# Side-chain swaps in a minibinder against a putative aminotransferase

The target was putative aminotransferase A from Eubacteriales.

Target sequence: MPYQYAALEALTGPQDFNHYMVEQYCIRRDTLVERINKIPGLSCKAPRGTFYSFVNIKGTHKTSDEFAHDLLDKKQVVVVPGTAFGPGGEGYIRISYATSLEQIQKGMDLIEEYVKEYCK

Starting binder: QKELKIRFFRKFLRITRKFRKAKSAEEKRRILLELVREMAEFFRKTGSDFDFDFDFLLREVESSSSTEVVLAALADLFEQYMGFSFIIQ

Predicted structure:
Amino acid sequence: MPYQYAALEALTGPQDFNHYMVEQYCIRRDTLVERINKIPGLSCKAPRGTFYSFVNIKGTHKTSDEFAHDLLDKKQVVVVPGTAFGPGGEGYIRISYATSLEQIQKGMDLIEEYVKEYCK
Amino acid sequence: QKELKIRFFRKFLRITRKFRKAKSAEEKRRILLELVREMAEFFRKTGSDFDFDFDFLLREVESSSSTEVVLAALADLFEQYMGFSFIIQ
């Protein structure tokens, strides 16, 4: 995967700044995991060293393809069906948390609404 | 720009579904070629500053021993470019 943040590498001077950036990504990761695990039918484990999470959606009784299509159509939220990464990805979606905390919270609100409204 | 992203993602979902239904490696390669061409057009239309060699990707689709690895790599590239988590209204 190519590096897109050459400017970020230039900002890795002082150690305090590096720790701040790491903390900000950890906060985003932990927020995503916490929010997902509170939505009935969804679960995930904290990812290790990546900027995305595989979310188990089997409790919604939707396929990965159905869930991704529905979420786009109903809430205009984009998630990647796990089947894009192999046939064993059925029952999962992948969500990137390489975005702002505000966008993560908004997206989680919309996903929660979708599940409540369409996955009873 | 939001409408272009939604249209492309709908195509991406459709192409992934086609890939999973395909029965042969040859058919899967044709489907991956379609995805690369759609990605190239999408990047061009959105005025991307991210310069990526789509001709190289086309060659990798033709020559790769694993269409599964290629699809996963294309999905990773798309998500990285889009900053995918959410399209927020």
């Amino acid at each position: 995967m190519p590096y897109q943040y050459a400017a970020l590498e230039a900002l890795t001077g002082p150690q305090d700044f590096n720790h701040y950036m790491v903390e900000q990504y950890c906060i985003r990761r932990d927020t995503l995991v916490e929010r997902i695990n509170k939505i009935p039918g969804l679960s995930c484990k904290a990812p290790r060293g990546t900027f995305y999470s595989f979310v188990n959606i089997k409790g919604t009784h939707k396929t990965s393809d159905e869930f991704a299509h529905d979420l786009l159509d109903k809430k205009q939220v984009v998630v990647v069906p796990g089947t894009a990464f192999g046939p064993g990805g059925e029952g999962y979606i992948r969500i990137s948390y390489a975005t702002s905390l505000e966008q993560i919270q908004k997206g989680m609100d919309l996903i929660e609404e979708y599940v409540k409204e369409y996955c009873k | 720009q939001k409408e272009l992203k939604i249209r492309f993602f709908r195509k991406f979902l459709r192409i992934t579904r086609k890939f999973r239904k395909a029965k042969s490696a040859e058919e899967k390669r044709r489907i991956l070629l379609e995805l690369v061409r759609e990605m190239a057009e999408f990047f061009r239309k959105t005025g991307s500053d991210f310069d990526f060699d789509f001709d190289f990707l086309l060659r990798e689709v033709e020559s790769s021993s694993s269409t599964e690895v290629v699809l996963a790599a294309l999905a990773d590239l798309f998500e990285q470019y889009m900053g995918f988590s959410f399209i927020i209204q």

Every structure, and every gain, loss or tie described here, was computed rather than measured.

## K2R+R20E

The starting design was the first baseline. Its Lys2 hydrogen-bonded to target Gln76, while Arg20 hydrogen-bonded to the backbone of target Thr83 and rested against Gly86 and Pro87. The predicted outcome of K2R+R20E was a large loss, and the pair was discarded. The binder could no longer be placed reliably. Glutamate cannot donate arginine's hydrogen bond, making R20E the likelier cause, although neither swap was tested alone.

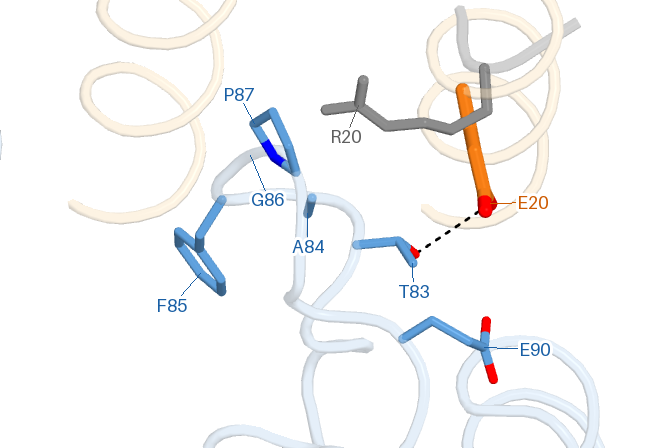
R20E near target Thr83, Gly86 and Pro87, with the old side chain gray, the new one orange and target residues blue. The close-ups each come from a single predicted structure, whose polar contacts are dashed; only those that persist from model to model count as bonds in the text.

## Q80R

Binder Gln80, in helix 4, had no persistent contact with the target. With Q80R in place, the binder was predicted to bind better, and it became the baseline. Arg80 made no lasting contact either, so the contacts left the gain unexplained.

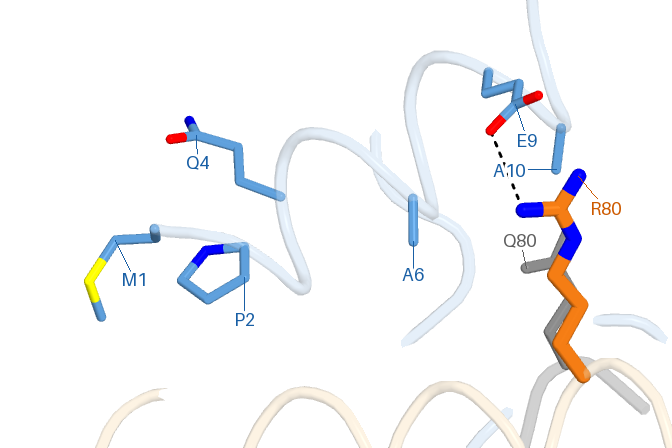
Q80R with target Met1, Pro2, Gln4 and Glu9.

## S85F

Ser85, in the binder's C-terminal loop, only grazed target Val78 and Thr99. The S85F binder underperformed the baseline in the prediction and was dropped. The new ring merely brushed target Val78, and the binder shifted, parting its Ile6 from target Gln76 and its Phe84 from target Val78. The added bulk probably disturbed neighboring contacts without finding a pocket.

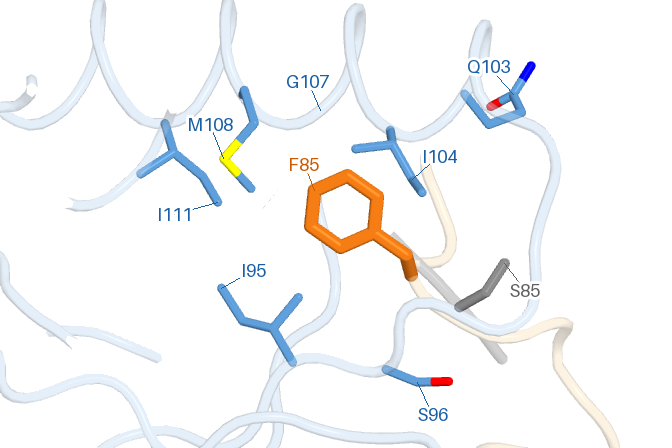
S85F with target Ile95, Gln103, Ile104 and Met108.

## F86L

Phe86, in the same loop, lay against target Leu32, Ile95, Ile104, Gly107 and Ile111. Modelled binding rose with F86L, which was carried forward. Leucine retained target Ile95 and Gly107, and its backbone hydrogen-bonded to target Gln103 and the Val78 backbone. Binder Ile87 also reached target Gln103, though binder Phe84 left target Val78. A smaller hydrophobic side chain may have let the main chain settle into position for these bonds.

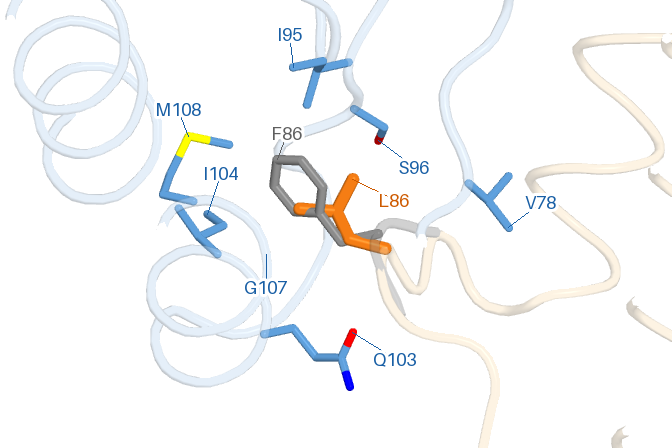
F86L with target Val78, Ile95, Gln103 and Gly107.

## E79M

Glu79, in binder helix 4, touched target Val80 and formed a salt bridge with target Arg94. E79M was predicted to be highly unfavorable for binding and was rejected. Methionine spread across target Tyr52, Val80, Arg94, Ile95 and Ser96, but the salt bridge disappeared, and binder Ile6, Arg20 and Ile87 lost contacts. Broader packing apparently could not replace a negative charge beside the target's arginine.

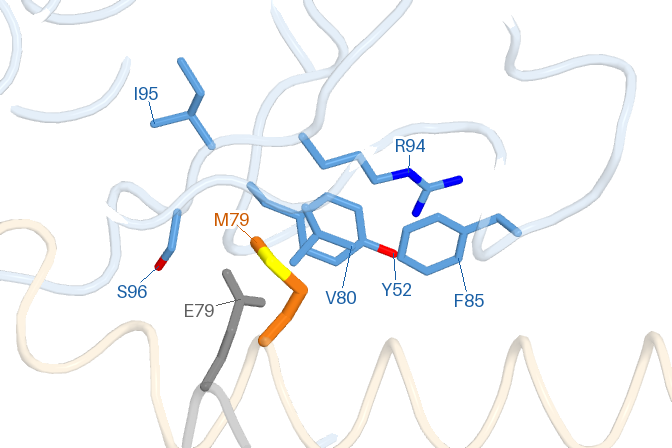
E79M with target Tyr52, Val80, Arg94 and Ser96.

## F9V

Phe9, in binder helix 1, sat against target Leu72 and Val78. Carrying F9V, the binder formed a stronger predicted interaction and replaced the baseline. Valine kept both partners. Binder Phe78 gained target Val78 and Val80, and binder Arg17 packed against target Asp65, although binder Ile6 and Ile87 lost contacts. Removing the ring plausibly made room for other residues to approach this hydrophobic patch.

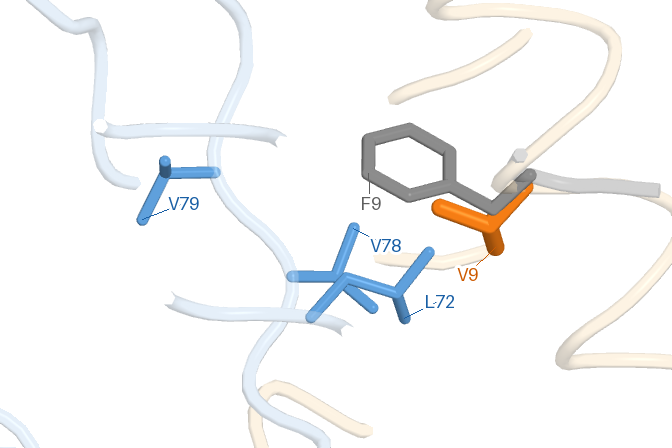
F9V with target Leu72, Val78 and Val79.

## K2T+I88R

Binder Lys2 hydrogen-bonded to target Gln76, while binder Ile88 paired backbones with that residue and touched target Val78. The computed outcome of K2T+I88R was essentially no change, so the baseline stood. Thr2 made no lasting contact, Arg88 only skimmed target Gln103, and binder Leu86 lost its backbone bond to target Val78. Binder Phe84 moved onto target Val77, Ile95 and Gly107, a rearrangement that may have offset those losses.

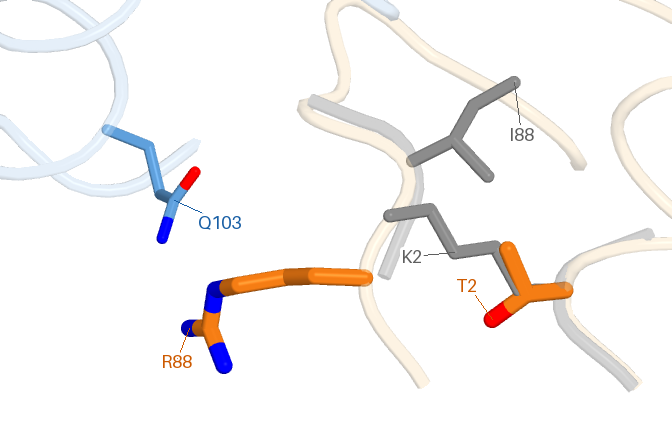
I88R and K2T, with the old binder laid onto the new pose and target Gln103 shown.

## R14N+I87V

Binder Arg14 scarcely reached target His69, and binder Ile87 lay against target Lys106, Gly107 and Leu110. With R14N+I87V, the model suggested better binding, and both swaps were kept. Asn14 hydrogen-bonded to target His69. Val87 retained target Lys106 and Leu110, and its backbone, like that of binder Leu86, bonded to target Gln103. The shorter side chains may have suited these polar contacts, but their contributions could not be separated.

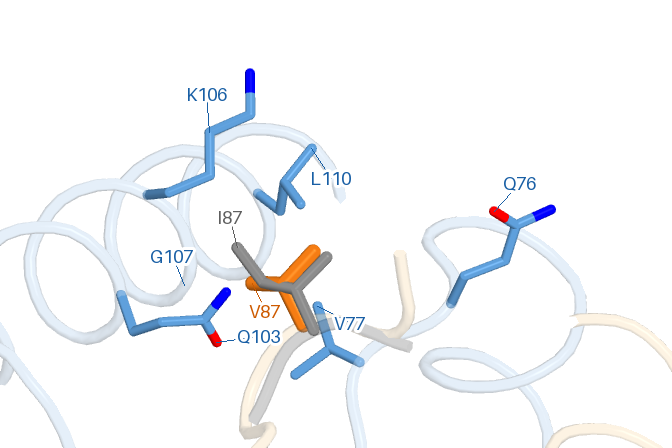
I87V with target Gln103, Lys106, Gly107 and Leu110.

## V9F+R20Q

Binder Val9 touched target Leu72 and Val78, and binder Arg20 held the target's Thr83 backbone, Gly86 and Pro87. The V9F+R20Q binder fell far below the baseline in predicted binding and was discarded. Phe9 kept the same partners, but binder Phe78 lost target Val78 and Val80. Gln20 touched only target Thr83, without the hydrogen bond. Phenylalanine had already fared worse at position 9, and the size of this drop suggested that losing arginine's reach added to the cost.

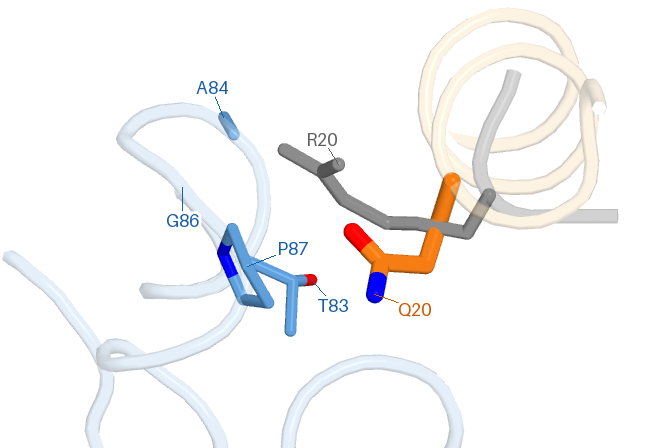
R20Q with target Thr83, Ala84, Gly86 and Pro87.

## D76Q

Binder Asp76, in helix 4, formed a salt bridge with target Arg94. Modelled binding held roughly steady with D76Q, which was not adopted. The glutamine touched target Thr12 instead, and binder Glu79 lost contact with target Ser96. This bridge seemed dispensable, perhaps because binder Glu79 still supplied a countercharge to the arginine.

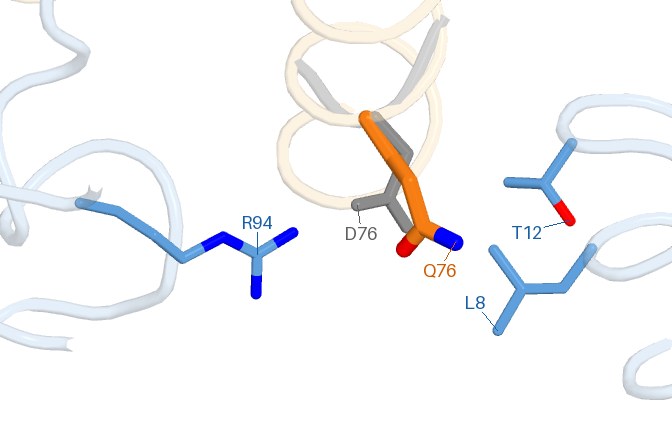
D76Q, with the old binder laid onto the new pose, near target Leu8, Thr12 and Arg94.

## F84G+S85Q

Binder Phe84 hydrogen-bonded through its backbone to target Thr99, while binder Ser85 lightly touched target Val78 and Gln103. F84G+S85Q was about neutral for predicted binding and left the baseline unchanged. Gly84 preserved the bond, and Gln85 remained peripheral. Position 84 therefore appeared to contribute mainly through its backbone in this pose.

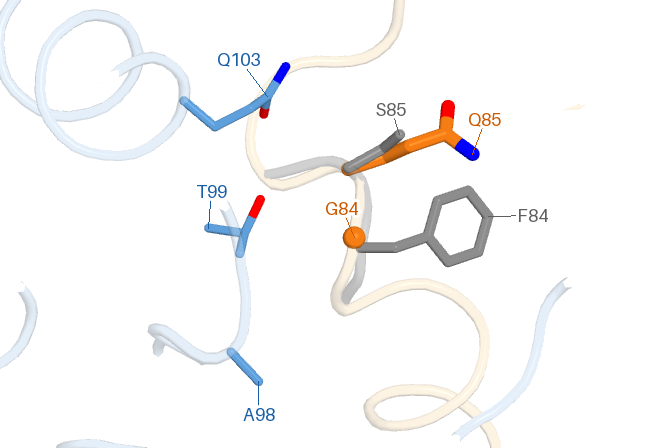
F84G and S85Q with target Ala98, Thr99 and Gln103.

## G83N

Gly83, at the end of binder helix 4, grazed target Ser96, Ala98 and Thr99. Carrying G83N, the binder formed a predicted interaction that roughly matched the baseline's, and the swap was set aside. Asn83 hydrogen-bonded to the backbone of target Ala98 and, through its own backbone, to target Thr99. These bonds may only have repaid the cost of displacing water from the polar groups.

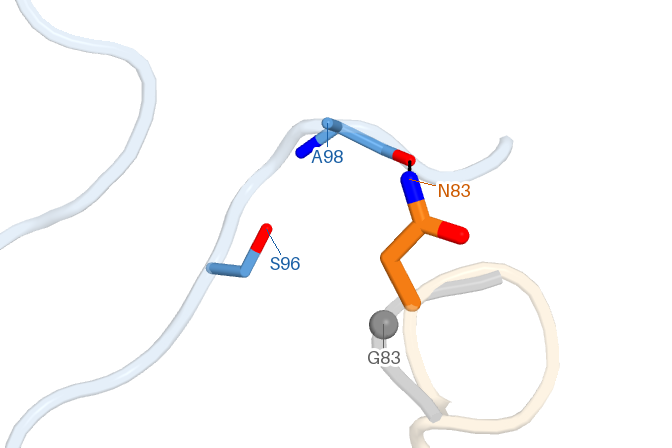
G83N with target Ser96 and Ala98.

## V9F+R80L

Binder Val9 rested on target Leu72 and Val78, whereas binder Arg80 had no stable partner on the target. The predicted outcome of V9F+R80L was a loss, and neither swap was kept. Leu80 only brushed target Tyr3. Phe9 retained its position's contacts, but binder Phe78 lost target Val80 and binder Arg17 no longer packed against target His69. Crowding by the ring could account for this, leaving the effect of R80L unresolved.

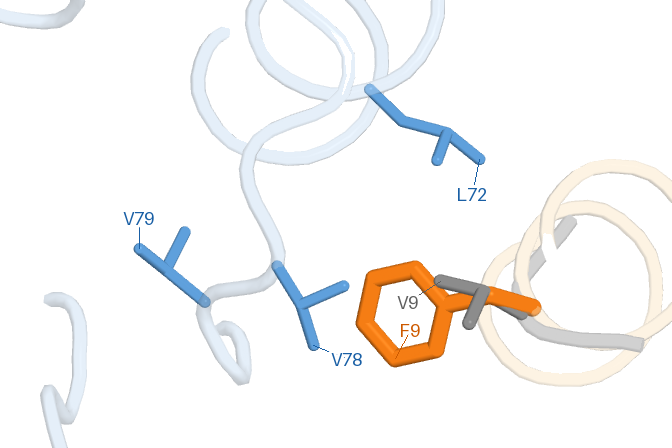
V9F with target Leu72, Val78 and Val79.

## L71V

Leu71, in binder helix 4, leaned on target Ala84. With L71V in place, the binder was expected to bind far worse, and the baseline was retained. Valine met target Phe85 instead, as did binder Phe12 and Thr16, while binder Ile6 and Leu13 lost target Leu72 and binder Phe12 lost target Val80. The shorter, β-branched side chain, which also suits helices less well, probably altered how helices 1 and 4 sat on the target.

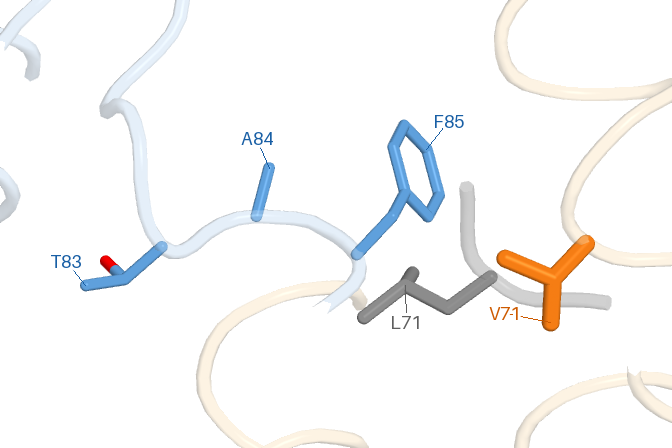
L71V with target Thr83, Ala84 and Phe85.

## L58F+I88L

Leu58, in binder helix 3, had no regular target contact, while binder Ile88 touched target Val78 and paired backbones with target Gln76. The L58F+I88L binder approximately matched the baseline in the prediction and was not carried forward. Phe58 stayed off the interface, and Leu88 reproduced isoleucine's contacts, as might be expected of a similar aliphatic side chain.

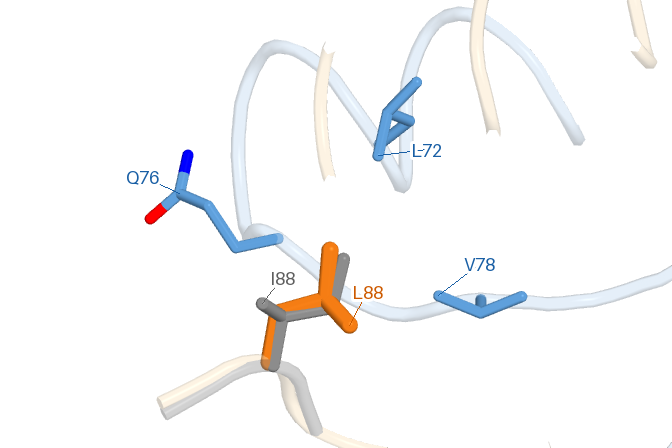
I88L with target Leu72, Gln76 and Val78.

## V9F+L33R

Binder Val9 contacted target Leu72 and Val78, and Leu33, in binder helix 2, lacked a consistent target contact. Modelled binding dropped with V9F+L33R, so the pair was rejected. Arg33 remained off the interface. Phe9 additionally reached target Val79, but binder Phe78 again lost target Val78 and Val80. The recurring pattern pointed to crowding at position 9, although an effect of Arg33 on the fold could not be excluded.

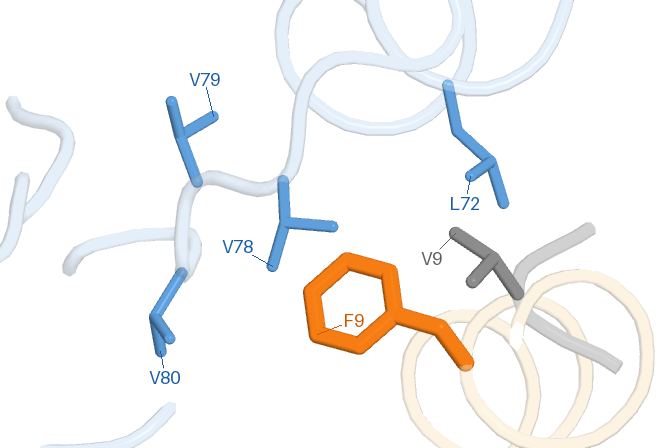
V9F with target Leu72, Val78, Val79 and Val80.

## The resulting design

The best design combined F9V, R14N, Q80R, F86L and I87V, and was predicted to bind far better than the start, with a confidently modelled interface.

Final binder: QKELKIRFVRKFLNITRKFRKAKSAEEKRRILLELVREMAEFFRKTGSDFDFDFDFLLREVESSSSTEVVLAALADLFERYMGFSLVIQ

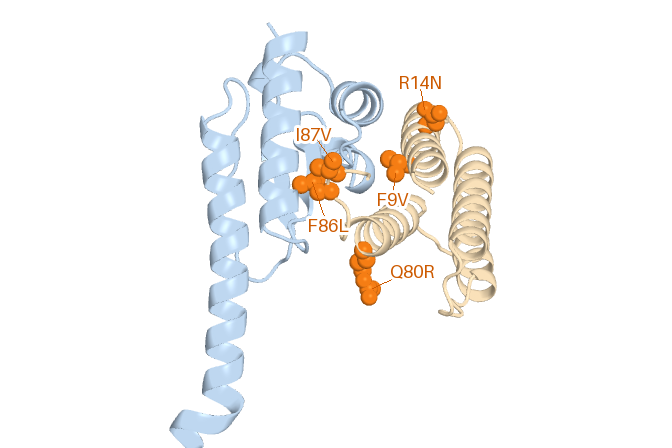
The final complex, with the target pale blue, the binder pale orange and side chains that differ from the start as orange spheres.

## What the predictions favored

Along binder helix 1, the predictions favored a small hydrophobic residue at position 9, with valine leaving room for binder Phe78 on target Val78 and Val80. Binder Ile6, Phe12 and Leu13 completed this nonpolar face. Binder Arg10 and Arg17 paired with target Asp73 and Asp65, though neither was varied, and binder Asn14 bonded to target His69. Binder Arg20 appeared worth preserving against the target's Thr83–Pro87 segment, although it was only replaced alongside other swaps.

In helix 4, the predictions favored leucine at position 71 against target Ala84 and glutamate at position 79 against target Arg94. The acid at binder position 76 was replaceable, and arginine was preferred to glutamine at position 80 for no evident reason. In the binder's tail, they favored moderately sized aliphatic residues, Leu86 and possibly Val87, together with backbone hydrogen bonds to target Gln76, Val78, Thr99 and Gln103.

They disfavored phenylalanine at binder positions 9, 85 and 86, shortening Leu71 to valine, and trading the charge of Glu79 for hydrophobic contact. Additional contacts alone did not ensure better predicted binding, and a swap's effect on the rest of the interface often seemed to matter more.